A glycine one step from the C terminus, just past the last helix, marked the edge of an otherwise largely helical site on an HD domain-containing protein from Geodermatophilaceae. A nanobody (VHH) of 112 residues was modelled against this site. All structures and outcomes described here were computed, and none came from a binding measurement.

Target sequence: MEDRAEELARKVHAGQVDKAGQDYVTAHVADVVGRLDPEDEVGRTVAWLHDTVEDGPAGTRDELVAAFPDQVVAAVDALTHGPDEDRAAYYRRVAADPLALRVKHADLGSNTDPDRLARLDPATRERLEEKYRTAREALGL

Starting nanobody sequence: EVQLVESGGGLVQAGGSLRLSCVASGIIISNHIMAWYRQPPGNERDWVATIGGSRAVYADSVKGRFTVSRDNAKNTLYLQMNSLEPEDTATYYCWDLQKDIWGQGTLVTVSS

Co-folded model of the target and the binder:
Amino acid sequence: MEDRAEELARKVHAGQVDKAGQDYVTAHVADVVGRLDPEDEVGRTVAWLHDTVEDGPAGTRDELVAAFPDQVVAAVDALTHGPDEDRAAYYRRVAADPLALRVKHADLGSNTDPDRLARLDPATRERLEEKYRTAREALGL
Amino acid sequence: EVQLVESGGGLVQAGGSLRLSCVASGIIISNHIMAWYRQPPGNERDWVATIGGSRAVYADSVKGRFTVSRDNAKNTLYLQMNSLEPEDTATYYCWDLQKDIWGQGTLVTVSS
Repeated sequence: MEDRAEELARKVHAGQVDKAGQDYVTAHVADVVGRLDPEDEVGRTVAWLHDTVEDGPAGTRDELVAAFPDQVVAAVDALTHGPDEDRAAYYRRVAADPLALRVKHADLGSNTDPDRLARLDPATRERLEEKYRTAREALGL
Repeated sequence: EVQLVESGGGLVQAGGSLRLSCVASGIIISNHIMAWYRQPPGNERDWVATIGGSRAVYADSVKGRFTVSRDNAKNTLYLQMNSLEPEDTATYYCWDLQKDIWGQGTLVTVSS
């Protein structure tokens, strides 16, 4: 299951870079997966997929429904911020799904990694640190 | 090896109070992100509260009525429930986010 999730994530994020210009899968997605327990196959599967619906083309969600259990798809949905969705409503949705919340904790760990933040200019780093501090407070993480 | 054991549930009249306990073993509770969830009879599990460090966040339905706290000396998480309503009737579970370990739950029944 996890191997299929990795394959799809690498397809969706092909050529994508993070804010420091690093390959998105290597610098972020795989890092999120590595922050979860090695035996947590379900959590690691969701971590591979967590940005695929948000960042991927139309139809990516249908691929998830066809290939993964309902609980995986529900957690990815919970982690996908809607274009018109209030940020507080997003955080409440994430908190309501223990699988999504567990993956979100790992996601925030990756986004606040000192080595990753050090690659950013100081203004961008300060904005992101405040964004992620606010997210941690809103989620109780 | 890691265990969470809830207790303190029971039957209470609407408007009453209960305090639930979750005793942890195999972890140091202050180093973990903990949460309370509840499952009403015949319904899906609902989030109640999450605590990481000293700050807790609550679902809107319980905000102002429920309080999460920890006693680090006893390695115990508490849920203080005040102004209970019949819709608070559920089995209450504590959860360790990092270990993905659930307690077995304690039943709270709120009668009219």

Numbering ran sequentially along each chain, without an antibody scheme. In the starting model, CDR2 lay against that glycine, the target's Gly140, while CDR3 covered target Pro98, Leu101, Arg102 and His105. From the nanobody framework, Tyr37 and Trp47 met target Ala95, Tyr37 and Trp102 touched target Pro98, and Asp60 formed a salt bridge with target Arg92. Each design carried nanobody mutations and was compared with the parent sequence, the best one up to that point.

The first design was Thr50Phe/Leu97Val. Thr50, in CDR2, had rested on target Gly140, and Leu97, in CDR3, on target Leu101, Arg102 and His105. After these mutations, the nanobody was predicted to bind far more loosely. It could not be placed reliably on the target. Crowding by phenylalanine or the shorter reach of valine could have been responsible.

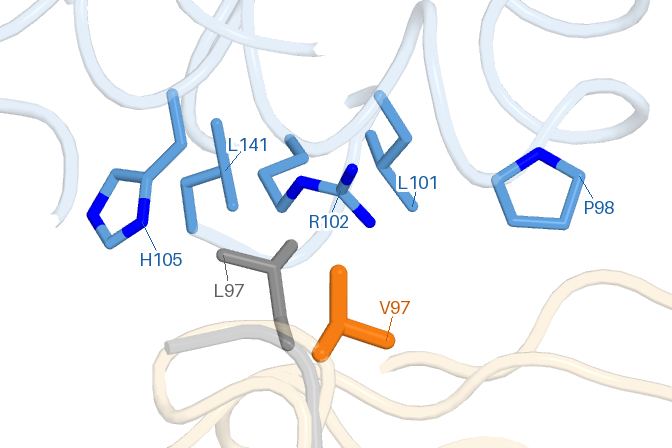
Leu97Val beside target Leu101, Arg102 and His105, with the old side chain in gray, the new one in orange and target residues in blue. Throughout, dashed lines are the polar contacts of just the one model drawn; the discussion ignores those that don't recur across predictions.

Val57Ile lengthened a CDR2 side chain that had touched target Leu139 and Gly140. The predicted consequence for complex formation was a loss. Isoleucine kept those contacts and also reached target Ala138, suggesting that extra bulk fitted poorly against the end of the helix.

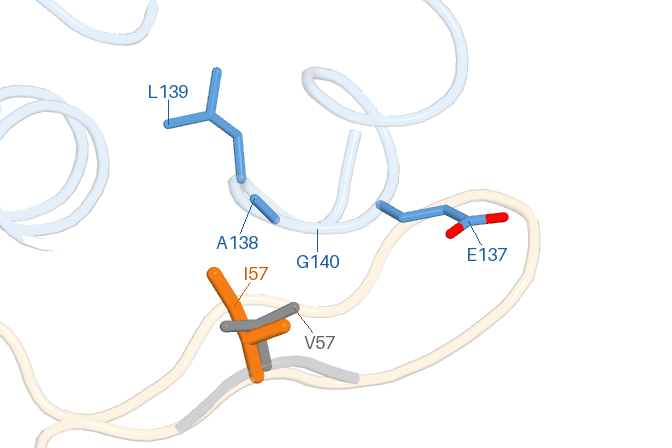
Val57Ile with target Ala138, Leu139 and Gly140.

Gly53Asp, at a CDR2 position with no lasting target contact, was evaluated next, and the computed call was neutral. Aspartate only grazed target Gly140 and Leu141. The neighboring Ser54 gained contact with target Glu137 and hydrogen bonds to the backbone of target Leu141, without evident benefit, and the mutation was not kept.

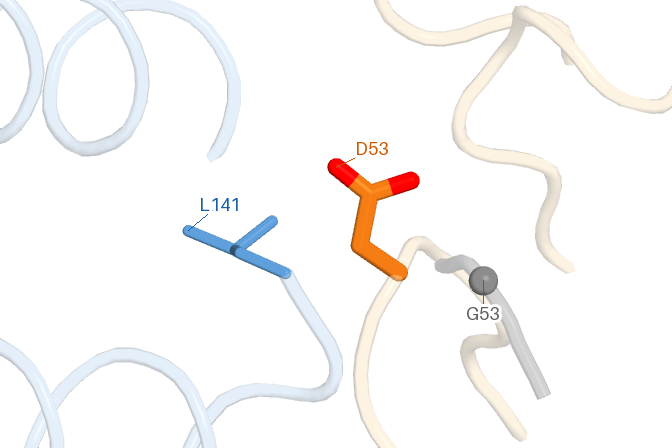
Gly53Asp near target Leu141.

Asp100Trp replaced a CDR3 residue that had lain against target Arg102 in a salt bridge. With this mutation, the nanobody was expected to bind more loosely. Tryptophan spread over target Pro98, Leu99 and Arg102, but the broader contact apparently did not make up for removing the arginine's polar partner.

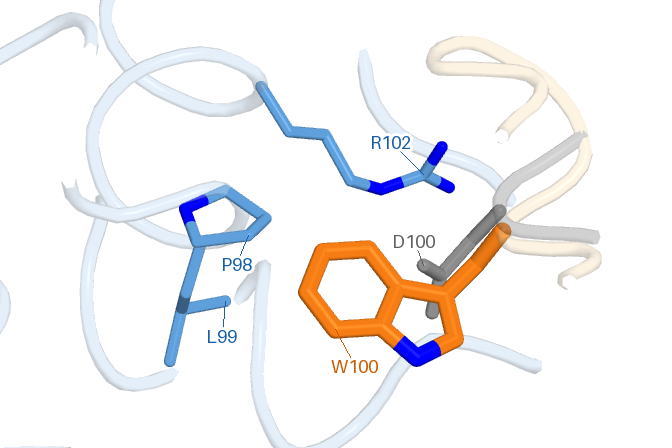
Asp100Trp with target Pro98, Leu99 and Arg102.

Thr50Ala/Gly52Tyr altered CDR2, where Thr50 had touched target Gly140 and Gly52 had made a backbone-to-backbone hydrogen bond with it. The modelled result was a large loss. No dependable arrangement of the complex emerged. An aromatic ring may have been hard to fit where the backbones met, although this design could not separate the mutations.

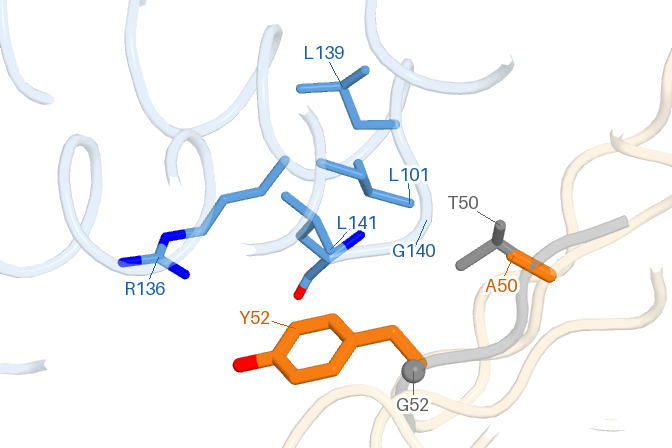
Thr50Ala/Gly52Tyr, laid onto the earlier design's pose, with target Leu139, Gly140 and Leu141.

Val57Thr/Asp100Asn changed the valine beside target Leu139 and Gly140 and the aspartate paired with target Arg102. The predicted effect on binding was favorable, and this design became the parent sequence. Thr57 hydrogen-bonded to the backbone of target Ala138, and Asn100 exchanged the salt bridge for a hydrogen bond to the same arginine. Nanobody Arg55 also settled against target Arg136 and Gly140, and nanobody Gln98 against target His105. Neither mutation could be credited alone, but a charge at position 100 appeared dispensable.

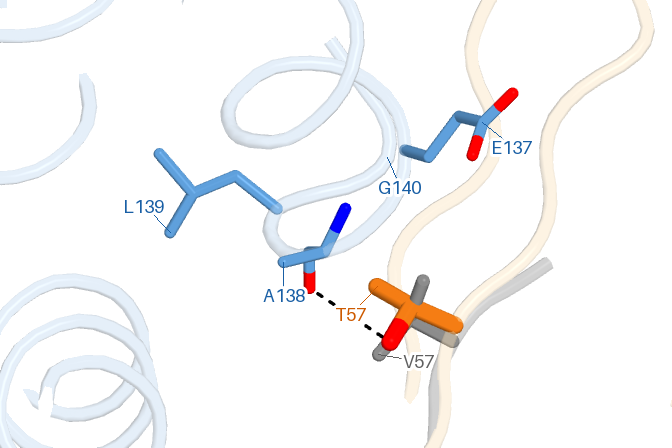
Val57Thr with target Ala138, Leu139 and Gly140.

In Arg55Lys/Leu97Ile, the original CDR2 arginine had lain along target Arg136, Glu137 and Gly140, and the leucine against target Leu101, Arg102 and His105. After the exchange, predicted binding was much weaker. Lys55 formed a salt bridge with target Glu137 but lacked the arginine's wider contact, and Ile97 missed target His105. The salt bridge from nanobody Asp60 to target Arg92 also disappeared. Side-chain shape probably mattered at one or both positions, since charge and hydrophobicity were conserved.

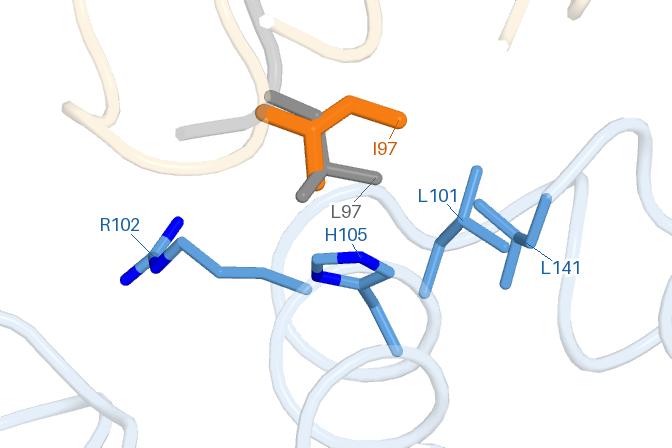
Leu97Ile with target Leu101, Arg102 and His105.

Gly52Tyr was then made alone, at the glycine whose backbone bonded to target Gly140. The computed consequence was a large loss. Tyrosine touched target Leu141, but the backbone bond was gone, as were the contacts of nanobody Thr57 with target Ala138 and nanobody Gln98 with target His105. The ring probably pushed CDR2 away from its close fit.

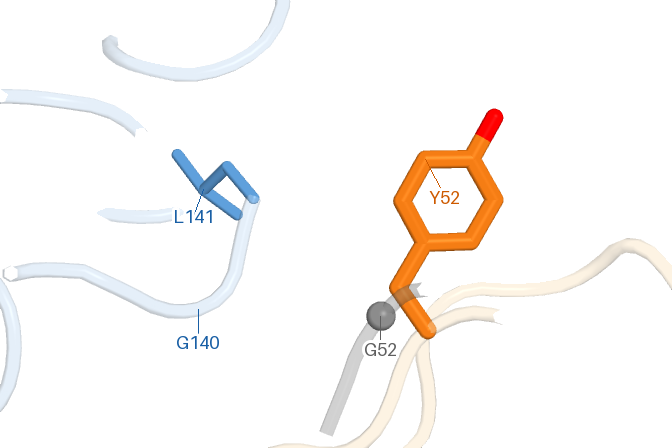
Gly52Tyr with target Gly140 and Leu141.

Ile33Asn/Leu97Tyr involved the CDR1 isoleucine that touched target His105 and Leu141 and the leucine that touched target Leu101, Arg102 and His105. The computed call was strongly unfavorable. The model gave no trustworthy placement of the nanobody. A polar amide, a larger ring or both may have disrupted the aliphatic cover around the target histidine.

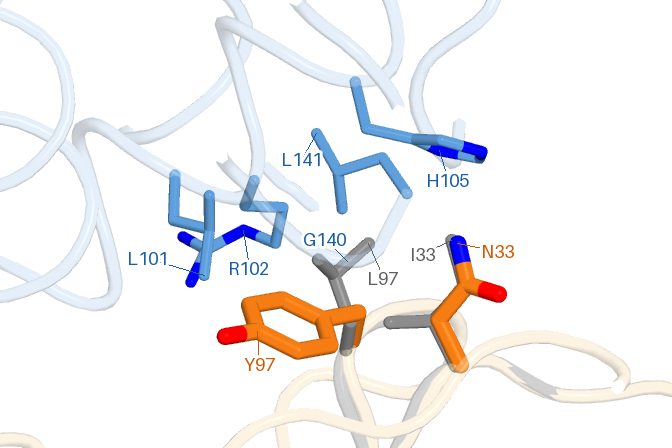
Ile33Asn/Leu97Tyr, laid onto the earlier design's pose, with target Leu101, Arg102, His105 and Leu141.

Gly52Arg put a long, charged side chain at the backbone contact with target Gly140. The nanobody was then predicted to bind more loosely. Arg52 touched target Leu141 and hydrogen-bonded to its backbone, but sat near the like charge of target Arg136. Nanobody Arg55 lost contact with target Arg136 and Gly140, and the hydrogen bond from nanobody Thr57 moved from target Ala138 to Glu137. As with tyrosine, bulk seemed to disturb the loop, perhaps with added repulsion.

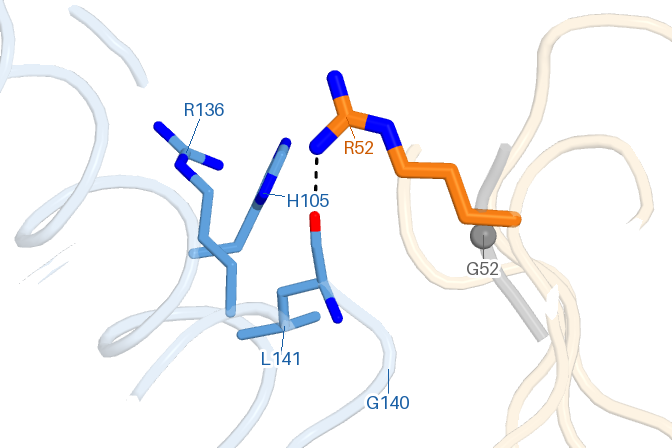
Gly52Arg with target Arg136, Gly140 and Leu141.

Thr57Ala shortened a residue that had touched target Ala138, Leu139 and Gly140 and bonded to the Ala138 backbone. The modelled consequence was a gain, and the design became the parent sequence, retaining Asn100. Alanine touched only target Leu139, which nanobody Thr50 now reached as well. Nanobody Arg55 came close to the like charge of target Arg136, and nanobody Gln98 left target His105. Taken with the isoleucine result, this suggested that small size mattered more here than a hydrogen bond.

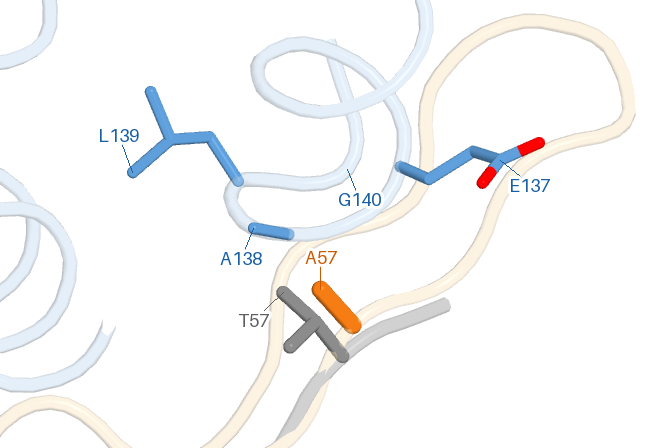
Thr57Ala with target Ala138, Leu139 and Gly140.

Thr50Ala/Trp95Ala trimmed the threonine on target Leu139 and Gly140 and the CDR3 tryptophan on target Pro98. The predicted effect was strongly unfavorable. Ala50 made only glancing contact, Ala95 made nothing lasting, and nanobody Leu97 lost target Arg102 and His105. A new salt bridge between nanobody Lys99 and target Asp37 did not compensate. The truncations together probably hollowed out the interface.

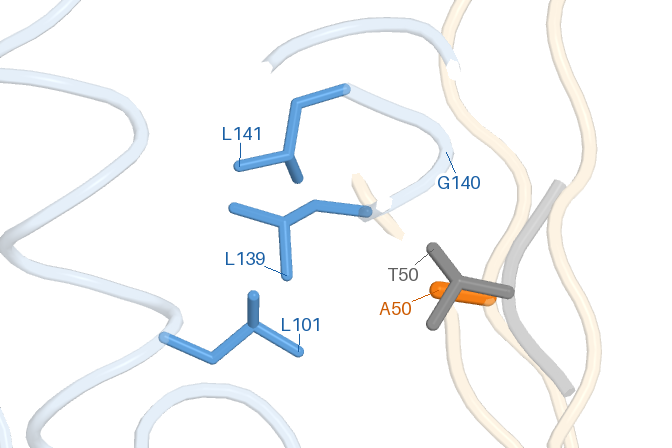
Thr50Ala with target Leu101, Leu139, Gly140 and Leu141.

Ile33Asp introduced a charge where isoleucine had touched target His105 and Leu141. After this mutation, the nanobody was expected to bind more loosely. Aspartate hydrogen-bonded to the histidine and still touched the leucine, and nanobody Gln98 regained target His105. The cost of stripping water from a carboxylate beside a leucine probably outweighed these contacts.

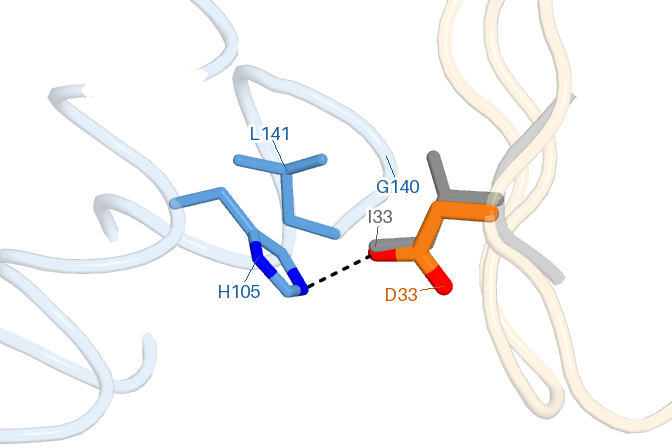
Ile33Asp with target His105, Gly140 and Leu141.

Ile28Thr/Ser54Gly changed residues in CDR1 and CDR2 that had no persistent contact with the target. The predicted consequence was essentially no difference. Neither replacement engaged the target, consistent with positions outside the interface, and the parent sequence was retained.

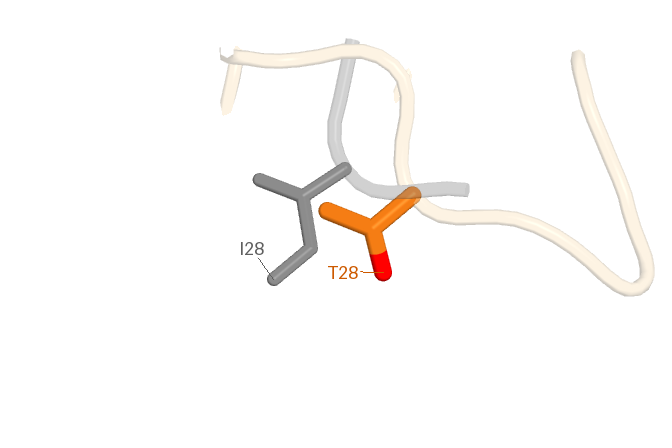
Ile28Thr, with no target residue close enough to be drawn.

His32Arg/Arg55Phe combined a CDR1 position lacking steady target contact with the arginine that lay along target Arg136, Glu137 and Gly140 and bonded to the Leu141 backbone. The computed call was strongly unfavorable. Neither new residue held on to the target, and nanobody Thr50 lost target Leu139. Removing the arginine's reach and hydrogen bonding was the likelier cause, although it was not isolated.

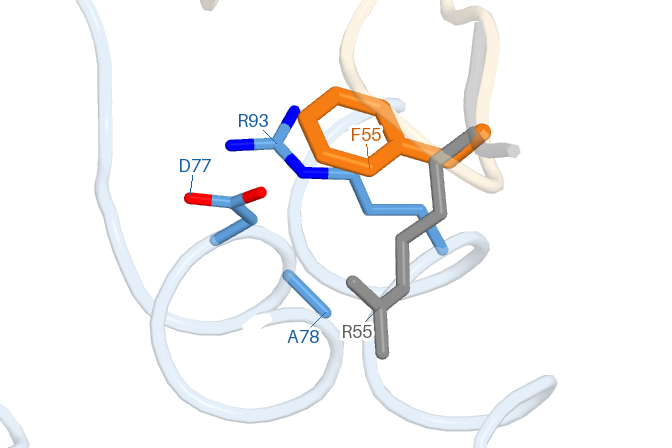
Arg55Phe, with the old binder laid onto the new pose, near target Asp77, Ala78 and Arg93.

Gly52Ser added a small side chain at the backbone contact with target Gly140. The nanobody was predicted to bind about as before, and the mutation was not kept. Serine touched target Leu141, while the backbone bond and the contact of nanobody Thr50 with target Leu139 were lost. The penalties for tyrosine and arginine therefore probably reflected their size more than the loss of that bond.

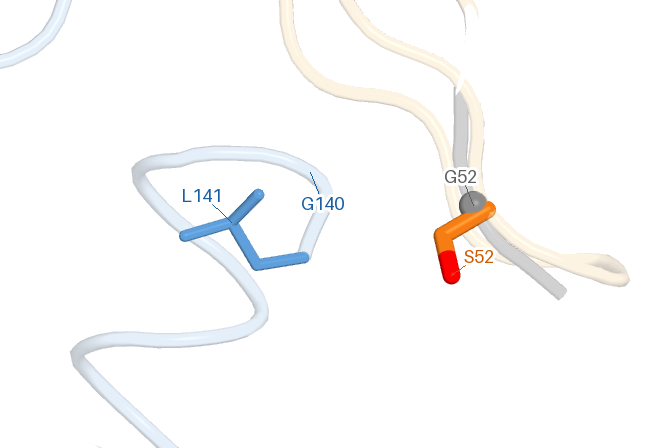
Gly52Ser with target Gly140 and Leu141.

The best design overall carried Val57Ala/Asp100Asn relative to the start. Its interface was modelled with confidence, and its predicted binding was far better than that of the starting nanobody.

Final nanobody sequence: EVQLVESGGGLVQAGGSLRLSCVASGIIISNHIMAWYRQPPGNERDWVATIGGSRAAYADSVKGRFTVSRDNAKNTLYLQMNSLEPEDTATYYCWDLQKNIWGQGTLVTVSS

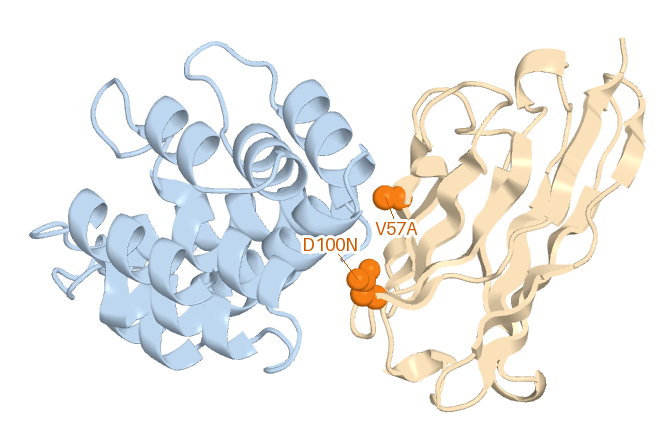
The whole final complex, with the target in pale blue, the nanobody in pale orange and the side chains that differ from the start as orange spheres.

Against the target's C-terminal stretch, the predictions favored a compact CDR2, with alanine at position 57 beside target Leu139 and glycine or serine at position 52 beside target Gly140 and Leu141. They favored hydrophobic Ile33 against target His105 and Leu141, and polar Asn100, uncharged and modest in size, against target Arg102. Nanobody Thr50, Arg55, Trp95 and Leu97 appeared worth keeping, although each had been changed only alongside another mutation. The framework contacts of Tyr37, Trp47, Asp60 and Trp102 with target Arg92, Ala95 and Pro98 were present in the final model but went untested. The predictions disfavored bulk at nanobody positions 52, 57 and 100 and an acidic side chain at position 33, even when these made new contacts.